Designing an antibody against a Bacillota carrier domain

How can an antibody cover exposed hydrocarbon side chains while accommodating the charges beside them? That is the problem on a largely helical face of a carrier domain-containing protein from Bacillota, where isoleucines, leucines and valines mingle with acidic residues and a lysine. Every structure and outcome here is computed, and none rests on a binding measurement.

The target sequence is: MNIKKYEVYKMMANILNVEINQISKINYDDDFANYGMTSILAIKLVVMLEEKYNFEFHDSDLLFDKFNTFNKLFALLESY

The starting antibody variable domains are: VH: QVQLQQSGPGLVKPSGTLSLTCAVSGASIYDSFLWSWVRQSPGRGLEWIGGIIDSDNTDYSPSLKSRVTMSVDQPKNQFSLHLTSVTAADTAVYYCARLGKSLSYWGQGTLVTVSS VL: DIQLTQSPSSLSVSVGDRVTITCRASQAISNVIAWYQQKPGKAPKLLLYAVSKLQSGVPSRFSGSGSGTDFTLTISSLQPEDFATYYCQHISSGIFFGGGTKVEIK

A model of the two together, with the target as the first chain:
Amino acid sequence: MNIKKYEVYKMMANILNVEINQISKINYDDDFANYGMTSILAIKLVVMLEEKYNFEFHDSDLLFDKFNTFNKLFALLESY
Amino acid sequence: QVQLQQSGPGLVKPSGTLSLTCAVSGASIYDSFLWSWVRQSPGRGLEWIGGIIDSDNTDYSPSLKSRVTMSVDQPKNQFSLHLTSVTAADTAVYYCARLGKSLSYWGQGTLVTVSS
Amino acid sequence: DIQLTQSPSSLSVSVGDRVTITCRASQAISNVIAWYQQKPGKAPKLLLYAVSKLQSGVPSRFSGSGSGTDFTLTISSLQPEDFATYYCQHISSGIFFGGGTKVEIK
């Protein structure tokens, strides 16, 4: 699928209630939990991504530790 | 198939601690889902209590956070709820559940009554 | 804080009726809304998530719609097994449920 990083940054900014430039500065190997992401909020991200890109994650990929950094998240999305 | 089986006492004295355990089959407790507890009372409906991934990763409802702890027992593939300083207001049916995109897998429910 | 108000709190209906249940948020919310069915003595059962997406194994007579503050669950033709209580749910800083709607036989 064709992922635009800026759109994912907008989703993250909305979920974490922060300005998008704070998201764009996150190191791609930093755990999102360090920026306020919780397992509950991660579900919002999953649903927003599925809606935006019109796909469904496999249940085995819904584990937060599989997408809790940008490197992991973008790699996972590329596999779809 | 993922199945959740609850155990624990159905009667707790006021000011005591409510303790329940949920045994997981068909999945590993180390899967990074949020292993959750929800309760239901006649007057207040459904209320999410919180959930646990592991000892370092918990999410507790703000209204109950000061009285709630949860734990995982990896060898037994189980997770547990502890709610301290209980009152009659904590009388409810307690459910364990696994949180994926939503609460798709639920335990059978345990009625816990807080009474002298 | 965002509150969910379900209406009506109860319905008396007949088999074959079209049933509509509403869930109203006190402020606009994202489309992370789920609907659950619960029968007496049983755990809740997921029907729909993300407003309108049908959970596997749920009959197509169940549908969901809405956005912003107003969300609905519709049963197009009520079946005997559909007499139950229905709950909406949203996700924010935690998981929050509506007060429920009891659908009972007329």

Numbering runs sequentially along each chain rather than following an antibody scheme. Antibody residues are marked heavy or light, and all others belong to the target. Each round is compared with the parent sequence, the best design up to that point.

1. For predicted binding, is light serine 93 to tyrosine an improvement or a regression? Neither; it performs on par. Like the serine, the ring in CDR-L3 only grazes Ile40, so its bulk adds no real contact, while light Ile91 slips away from Ile40 and Ile43. The parent sequence stays.

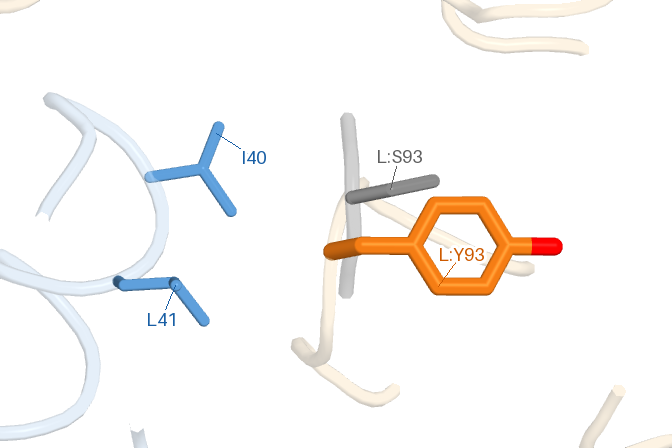
Light serine 93 to tyrosine, with the old side chain in gray, the new in orange, and target Ile40 and Leu41 in blue. Dashes in these pictures mark polar contacts in a single prediction; the description keeps to bonds found in a majority of the models.

2. How does heavy serine 32 to aspartate affect the computed favourability of binding? It is essentially unaffected. Both residues rest against Leu63 from CDR-H1, and the added charge finds no partner. Light Asn31 gains contact with Glu51, while light Val32 leaves Lys44 and light Ile91 leaves Ile43. The substitution is not kept.

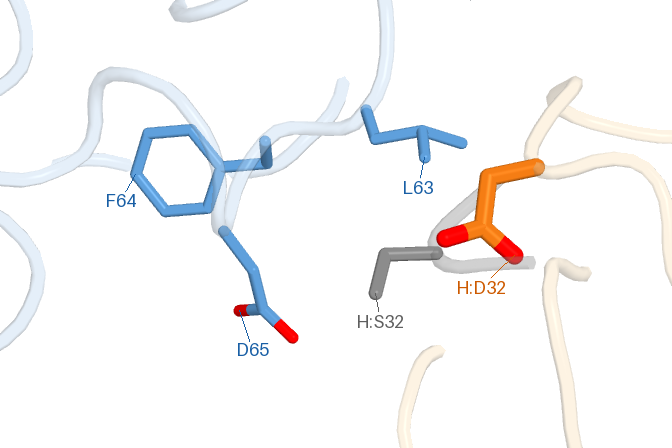
Heavy serine 32 to aspartate, with target Leu63, Phe64 and Asp65.

3. How would predicted binding shift with heavy lysine 101 to valine and light serine 92 to tyrosine? It would likely weaken greatly, and the pair is dropped. In CDR-H3, heavy Lys101 lies against Val46 and Leu62 and forms a salt bridge with Glu50, which valine cannot do. Light Ser92 only brushes Ile40 and Leu41. Losing the charge is a plausible cause, but the variant yields no reliable complex and the tyrosine may contribute.

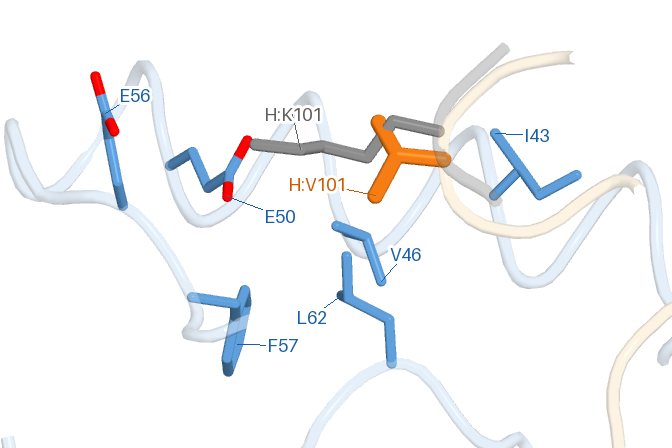
Heavy lysine 101 to valine, with target residues including Val46, Glu50 and Leu62.

4. Does light isoleucine 91 to valine enhance modelled binding? No, it is essentially unaltered. The shorter CDR-L3 side chain keeps Ile40 but no longer reaches Ile43 or Lys44. A new salt bridge between light Lys53 and Glu50 may offset that loss. Isoleucine stays.

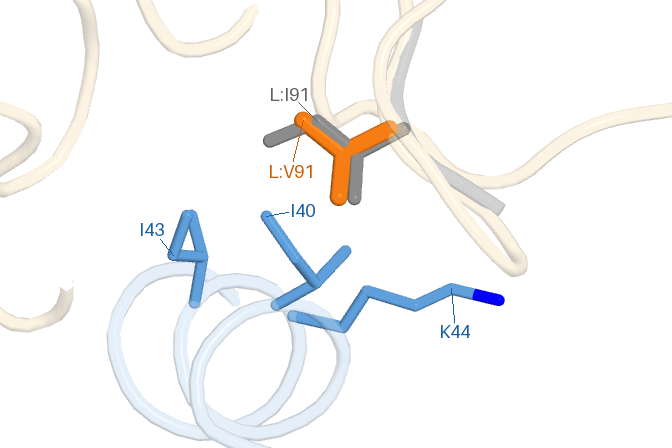
Light isoleucine 91 to valine, with target Ile40, Ile43 and Lys44.

5. Are heavy phenylalanine 33 to tyrosine and light isoleucine 33 to leucine a predicted step forward or back? Neither, and they are left behind. The heavy CDR-H1 ring gives up Leu62 and Leu63 and merely skims the target's Asp59, while light residue 33 has no lasting contact in either form. The phenylalanine's contacts therefore seem dispensable.

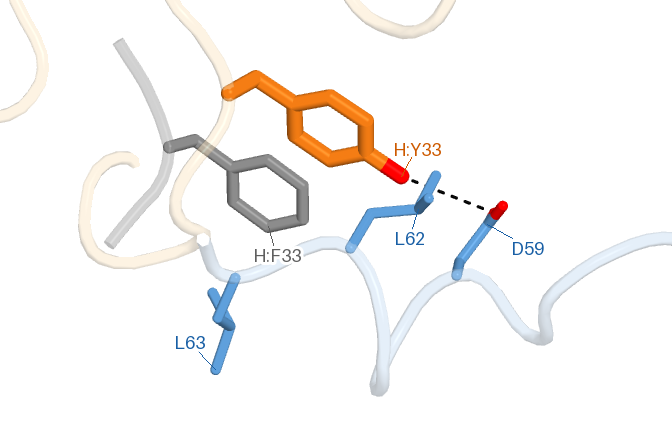
Heavy phenylalanine 33 to tyrosine, with target Asp59, Leu62 and Leu63.

6. What do light tyrosine 49 to glutamine and light isoleucine 95 to proline do to the computed favourability of binding? It goes down, so the parent sequence stands. The framework tyrosine hydrogen-bonds to Glu56, and the CDR-L3 isoleucine covers Ile40. Glutamine has less reach and proline constrains the backbone, but with no dependable model of this complex, neither can be singled out.

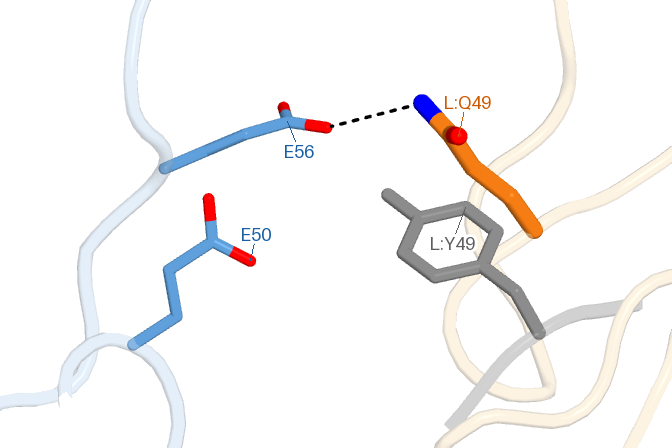
Light tyrosine 49 to glutamine, with target Glu50 and Glu56.

7. Would heavy aspartate 59 to tryptophan shift predicted binding? Probably not. In CDR-H2, the aspartate touches Ile40 and hydrogen-bonds to the Ser39 backbone. Tryptophan trades that bond for broader contact across Thr38, Ser39 and Ile40, while light Ile91 and light Ile95 lose Ile40. The exchange appears to break even and is not adopted.

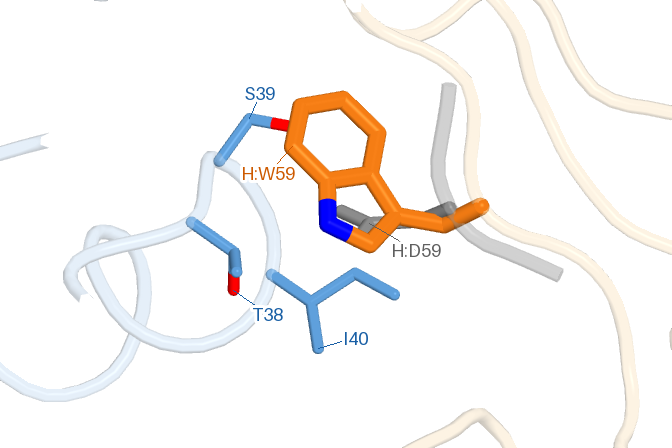
Heavy aspartate 59 to tryptophan, with target Thr38, Ser39 and Ile40.

8. Is computed binding enhanced by heavy phenylalanine 33 to leucine? No, it barely changes. Leucine meets Leu62 and Leu63 just as the ring does, suggesting that this hydrophobic patch needs no aromatic partner. Light Asn31 picks up Glu51 and light Ile91 loses Ile43. Phenylalanine remains.

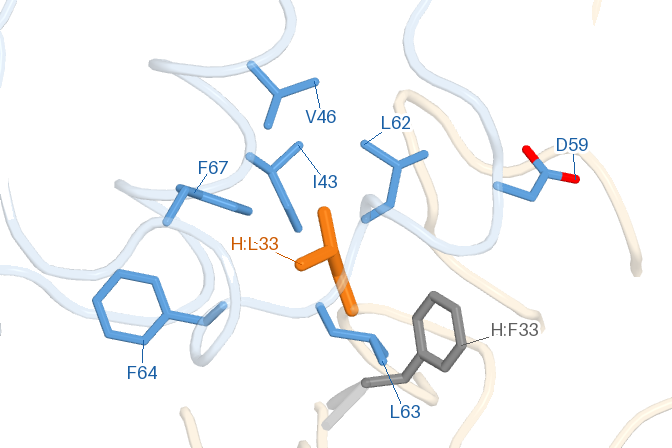
Heavy phenylalanine 33 to leucine, with target residues including Leu62, Leu63 and Phe64.

9. Do heavy glycine 100 to serine and light glycine 94 to alanine make a predicted improvement or a regression? An improvement, and both enter the parent sequence. The CDR-H3 serine only skims Ile43 and Leu62, and the CDR-L3 alanine only skims Ile40. Elsewhere, heavy Leu34 gains Ile43, light Asn31 meets Glu51, and light Tyr49 hydrogen-bonds to Glu50, though some contact with Ile40, Lys44 and Val46 is lost. Replacing flexible glycines may steady the loops, but the credit cannot be divided.

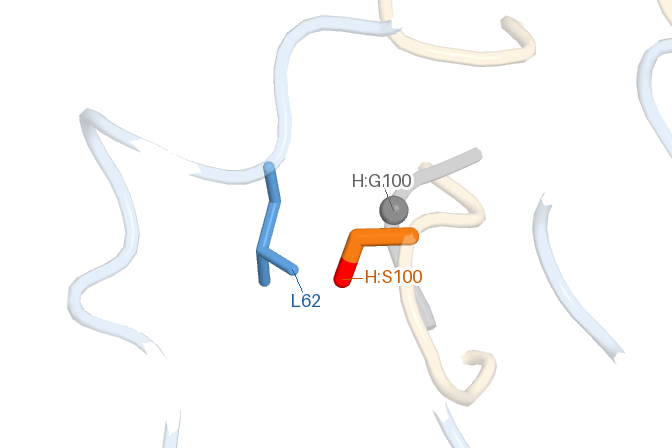
Heavy glycine 100 to serine, with target Leu62.

10. How does the modelled favourability of binding respond to light serine 93 to arginine? It falls, and serine stays. Arginine reaches Leu41, which the serine does not, and some hydrophobic contacts return elsewhere. However, heavy Leu34 loses Ile43, light Ala50 loses Glu51, and light Tyr49 loses its bond to Glu50. Since tyrosine is tolerated here, an unpaired positive charge seems a likelier culprit than size.

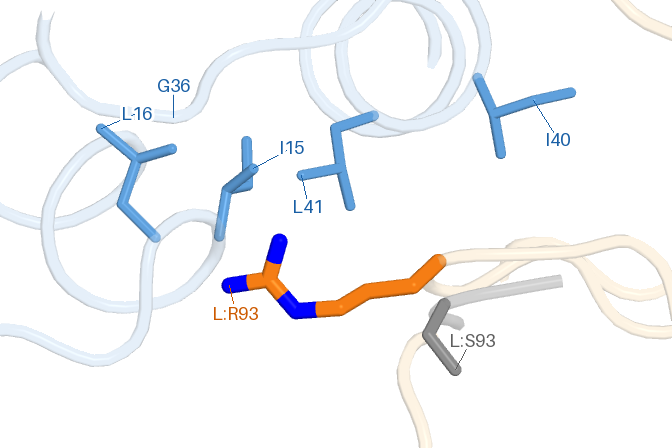
Light serine 93 to arginine, with target residues including Ile40 and Leu41.

11. How would predicted binding change with light serine 92 to aspartate? It would probably strengthen. Serine only brushes Ile40, Leu41 and Lys44, whereas aspartate forms a salt bridge with Lys44. No other contact changes, so this charge pairing from CDR-L3 is the likely reason. The aspartate joins the parent sequence.

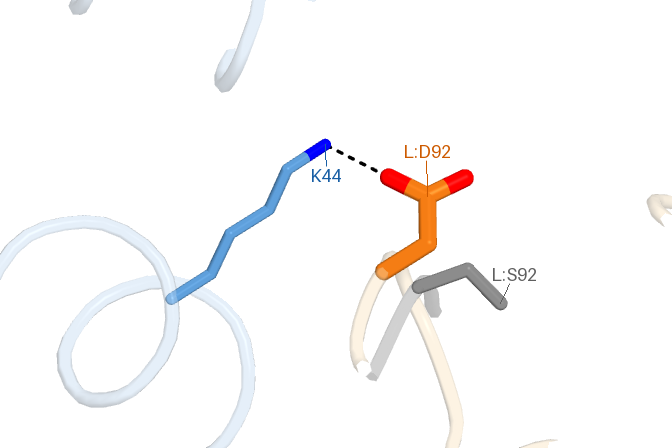
Light serine 92 to aspartate, with target Lys44.

12. Does light aspartate 92 to tryptophan enhance computed binding? No, it diminishes it. The Lys44 salt bridge disappears, and the large ring makes only glancing contact with Ile40, Leu41 and Lys44. This position appears to reward complementary charge over bulk, and aspartate is retained.

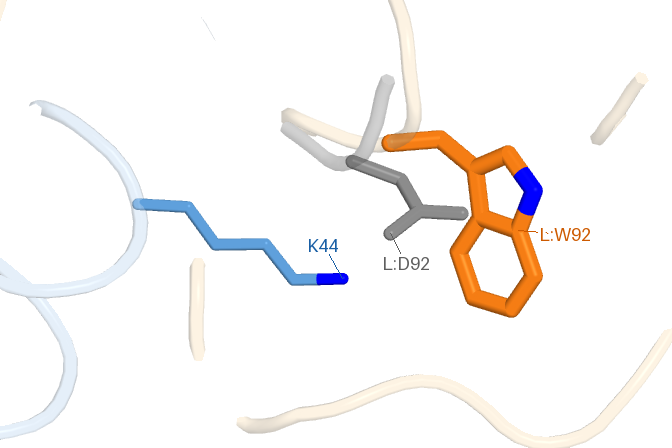
Light aspartate 92 to tryptophan, with target Lys44.

13. Is heavy lysine 101 to tryptophan a gain or a loss for predicted binding? A large loss, so lysine stays. Tryptophan keeps Leu62 but gives up Glu50 and the salt bridge. Light Tyr49 and light Lys53 also lose Glu50, and new contacts with Ser39, Glu56 and Leu63 evidently fail to compensate. This lone substitution supports the inference from round 3 that the positive charge matters.

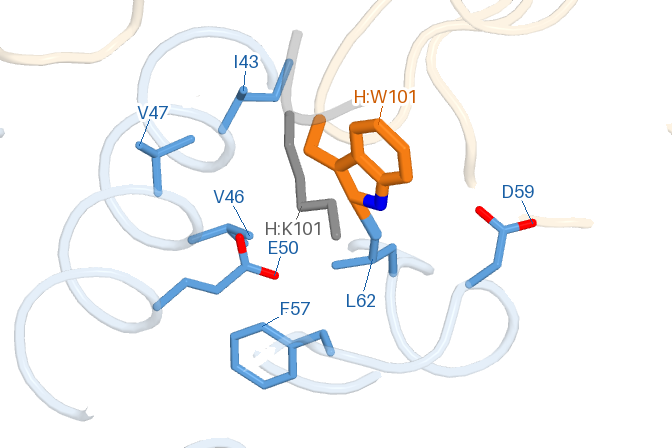
Heavy lysine 101 to tryptophan, with target residues including Glu50 and Leu62.

14. How is the computed favourability of binding affected by heavy serine 100 to alanine with light valine 32 to isoleucine? It drops sharply, and neither is kept. Alanine grazes Ile43 and Leu62 as serine does, while the CDR-L1 isoleucine adds Lys44 to the Val47 contact. Light Tyr49 gains a bond to Glu56, but light Asn31 loses its hydrogen bond to Glu51 and heavy Leu34 leaves Ile43. These shifts hardly explain so large a fall, and either substitution could be responsible.

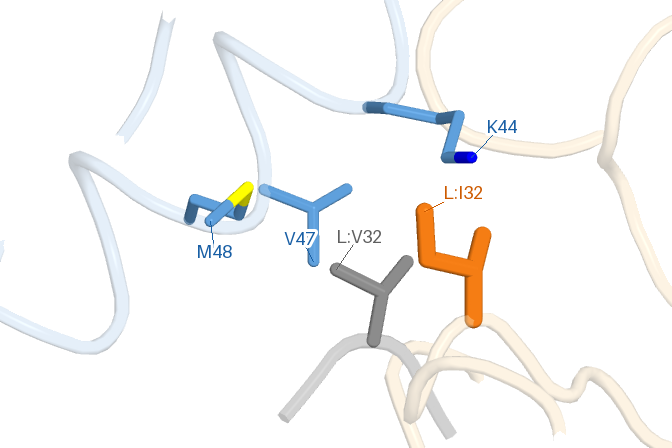
Light valine 32 to isoleucine, with target Lys44, Val47 and Met48.

15. Would predicted binding move with light alanine 94 to serine? Probably not. Both small side chains sit at the fringe of Ile40, and the added hydroxyl finds no partner on the target. Alanine remains in the parent sequence.

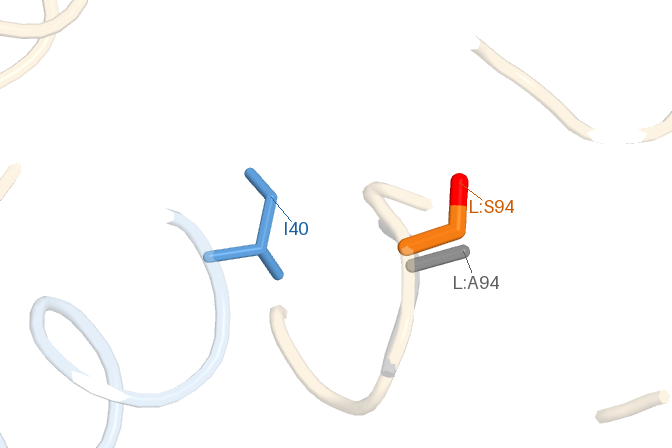
Light alanine 94 to serine, with target Ile40.

16. Is modelled binding enhanced by heavy serine 100 to histidine with heavy lysine 101 to arginine? No, it is about the same. Histidine lies against Leu62 and hydrogen-bonds to the target's Asp59. Arginine keeps the Glu50 salt bridge, adds one to that same aspartate, and bonds to the Phe57 backbone. Light Tyr49 switches from Glu50 to Glu56, and heavy Ile53 loses Phe64. Preserving the charge may protect binding, yet the extra polar bonds bring no net gain, and the pair is set aside.

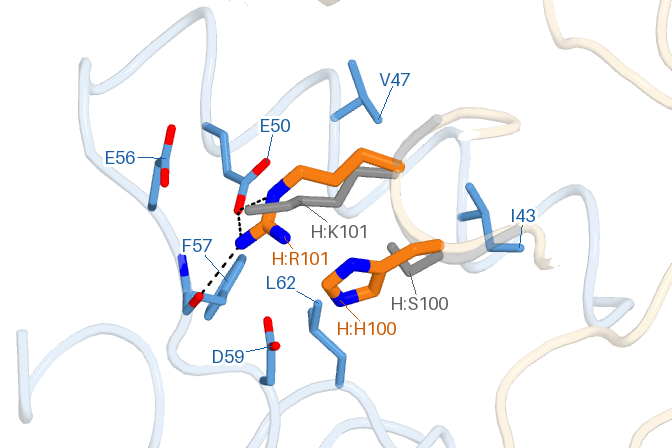
Heavy lysine 101 to arginine and heavy serine 100 to histidine, with target residues including Glu50, Phe57 and Asp59.

17. For computed binding, are light serine 30 to aspartate and light valine 32 to threonine better or worse? Neither, so the parent sequence holds. In CDR-L1, the aspartate trades contact with Met48 for a salt bridge to Lys44, and threonine keeps Val47. Heavy Ser32 also gains hydrogen bonds to the Phe64 backbone and Asp65. With light Asp92 already available to Lys44, another acid may have little to add.

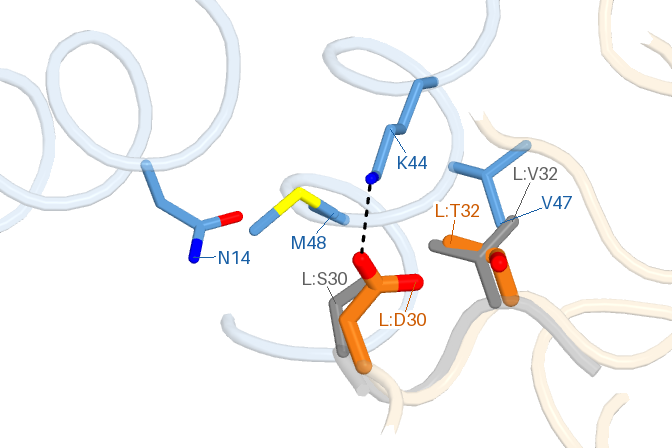
Light valine 32 to threonine and light serine 30 to aspartate, with target residues including Lys44, Val47 and Met48.

18. What does heavy phenylalanine 33 to proline do to the predicted favourability of binding? It goes up, and proline is carried forward. In this parent sequence the phenylalanine only skims the target's Asp59, whereas the compact proline sits against Leu62. Leucine also reaches Leu62 in an earlier background without benefit, so proline may additionally help by stiffening CDR-H1.

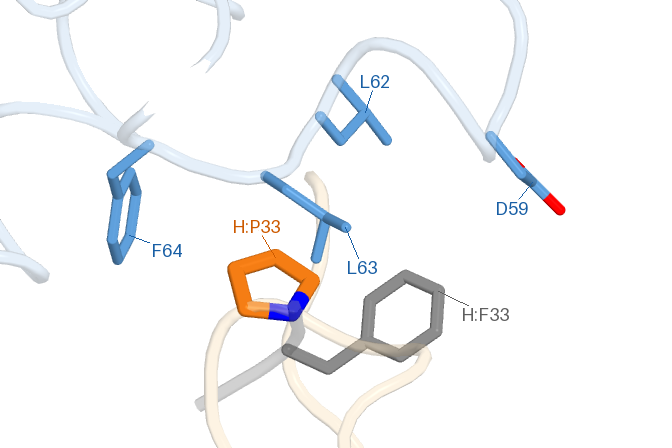
Heavy phenylalanine 33 to proline, with target Asp59, Leu62, Leu63 and Phe64.

The best design overall comes from round 18 and carries heavy Pro33, heavy Ser100, light Asp92 and light Ala94. It is predicted to bind far better than the start, with a confidently modelled interface.

Its sequence is: VH: QVQLQQSGPGLVKPSGTLSLTCAVSGASIYDSPLWSWVRQSPGRGLEWIGGIIDSDNTDYSPSLKSRVTMSVDQPKNQFSLHLTSVTAADTAVYYCARLSKSLSYWGQGTLVTVSS VL: DIQLTQSPSSLSVSVGDRVTITCRASQAISNVIAWYQQKPGKAPKLLLYAVSKLQSGVPSRFSGSGSGTDFTLTISSLQPEDFATYYCQHIDSAIFFGGGTKVEIK

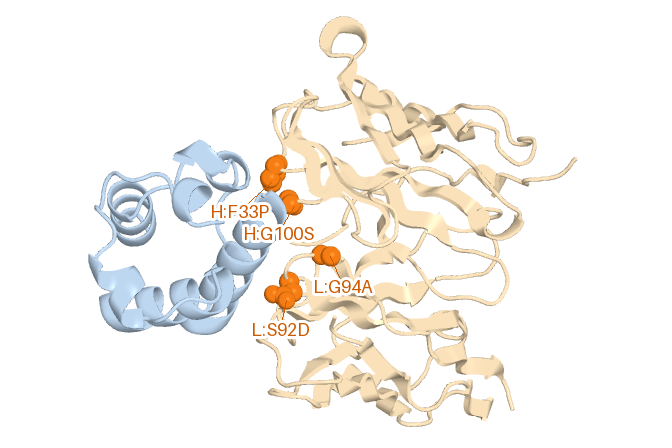
The whole final complex, with the target in pale blue, the antibody in pale orange, and side chains that differ from the start as orange spheres.

What does this target want from a binder? The predictions favor hydrophobic cover with well-placed charges alongside. Heavy Leu34, heavy Trp48 and light Ile95 cover Ile40, heavy Leu34 and heavy Leu99 meet Ile43, light Val32 meets Val47, and a compact proline at heavy 33 suits Leu62. Heavy 101 needs a long, positive side chain for Glu50, and light 92 does best with an acid facing Lys44. Hydrogen bonds from heavy Asp59 to Ser39, light Tyr49 to Glu50 and light Asn31 to Glu51 complete the rim, while serine at heavy 100 and alanine at light 94 are favored together over glycines.

The predictions argue against hydrophobic replacements at heavy 101, tryptophan at light 92 and arginine at light 93. They also disfavor light Gln49 with light Pro95, and heavy Ala100 with light Ile32, though these are tested only as pairs. Extra bulk or extra polar bonds alone give no dependable gain in predicted binding.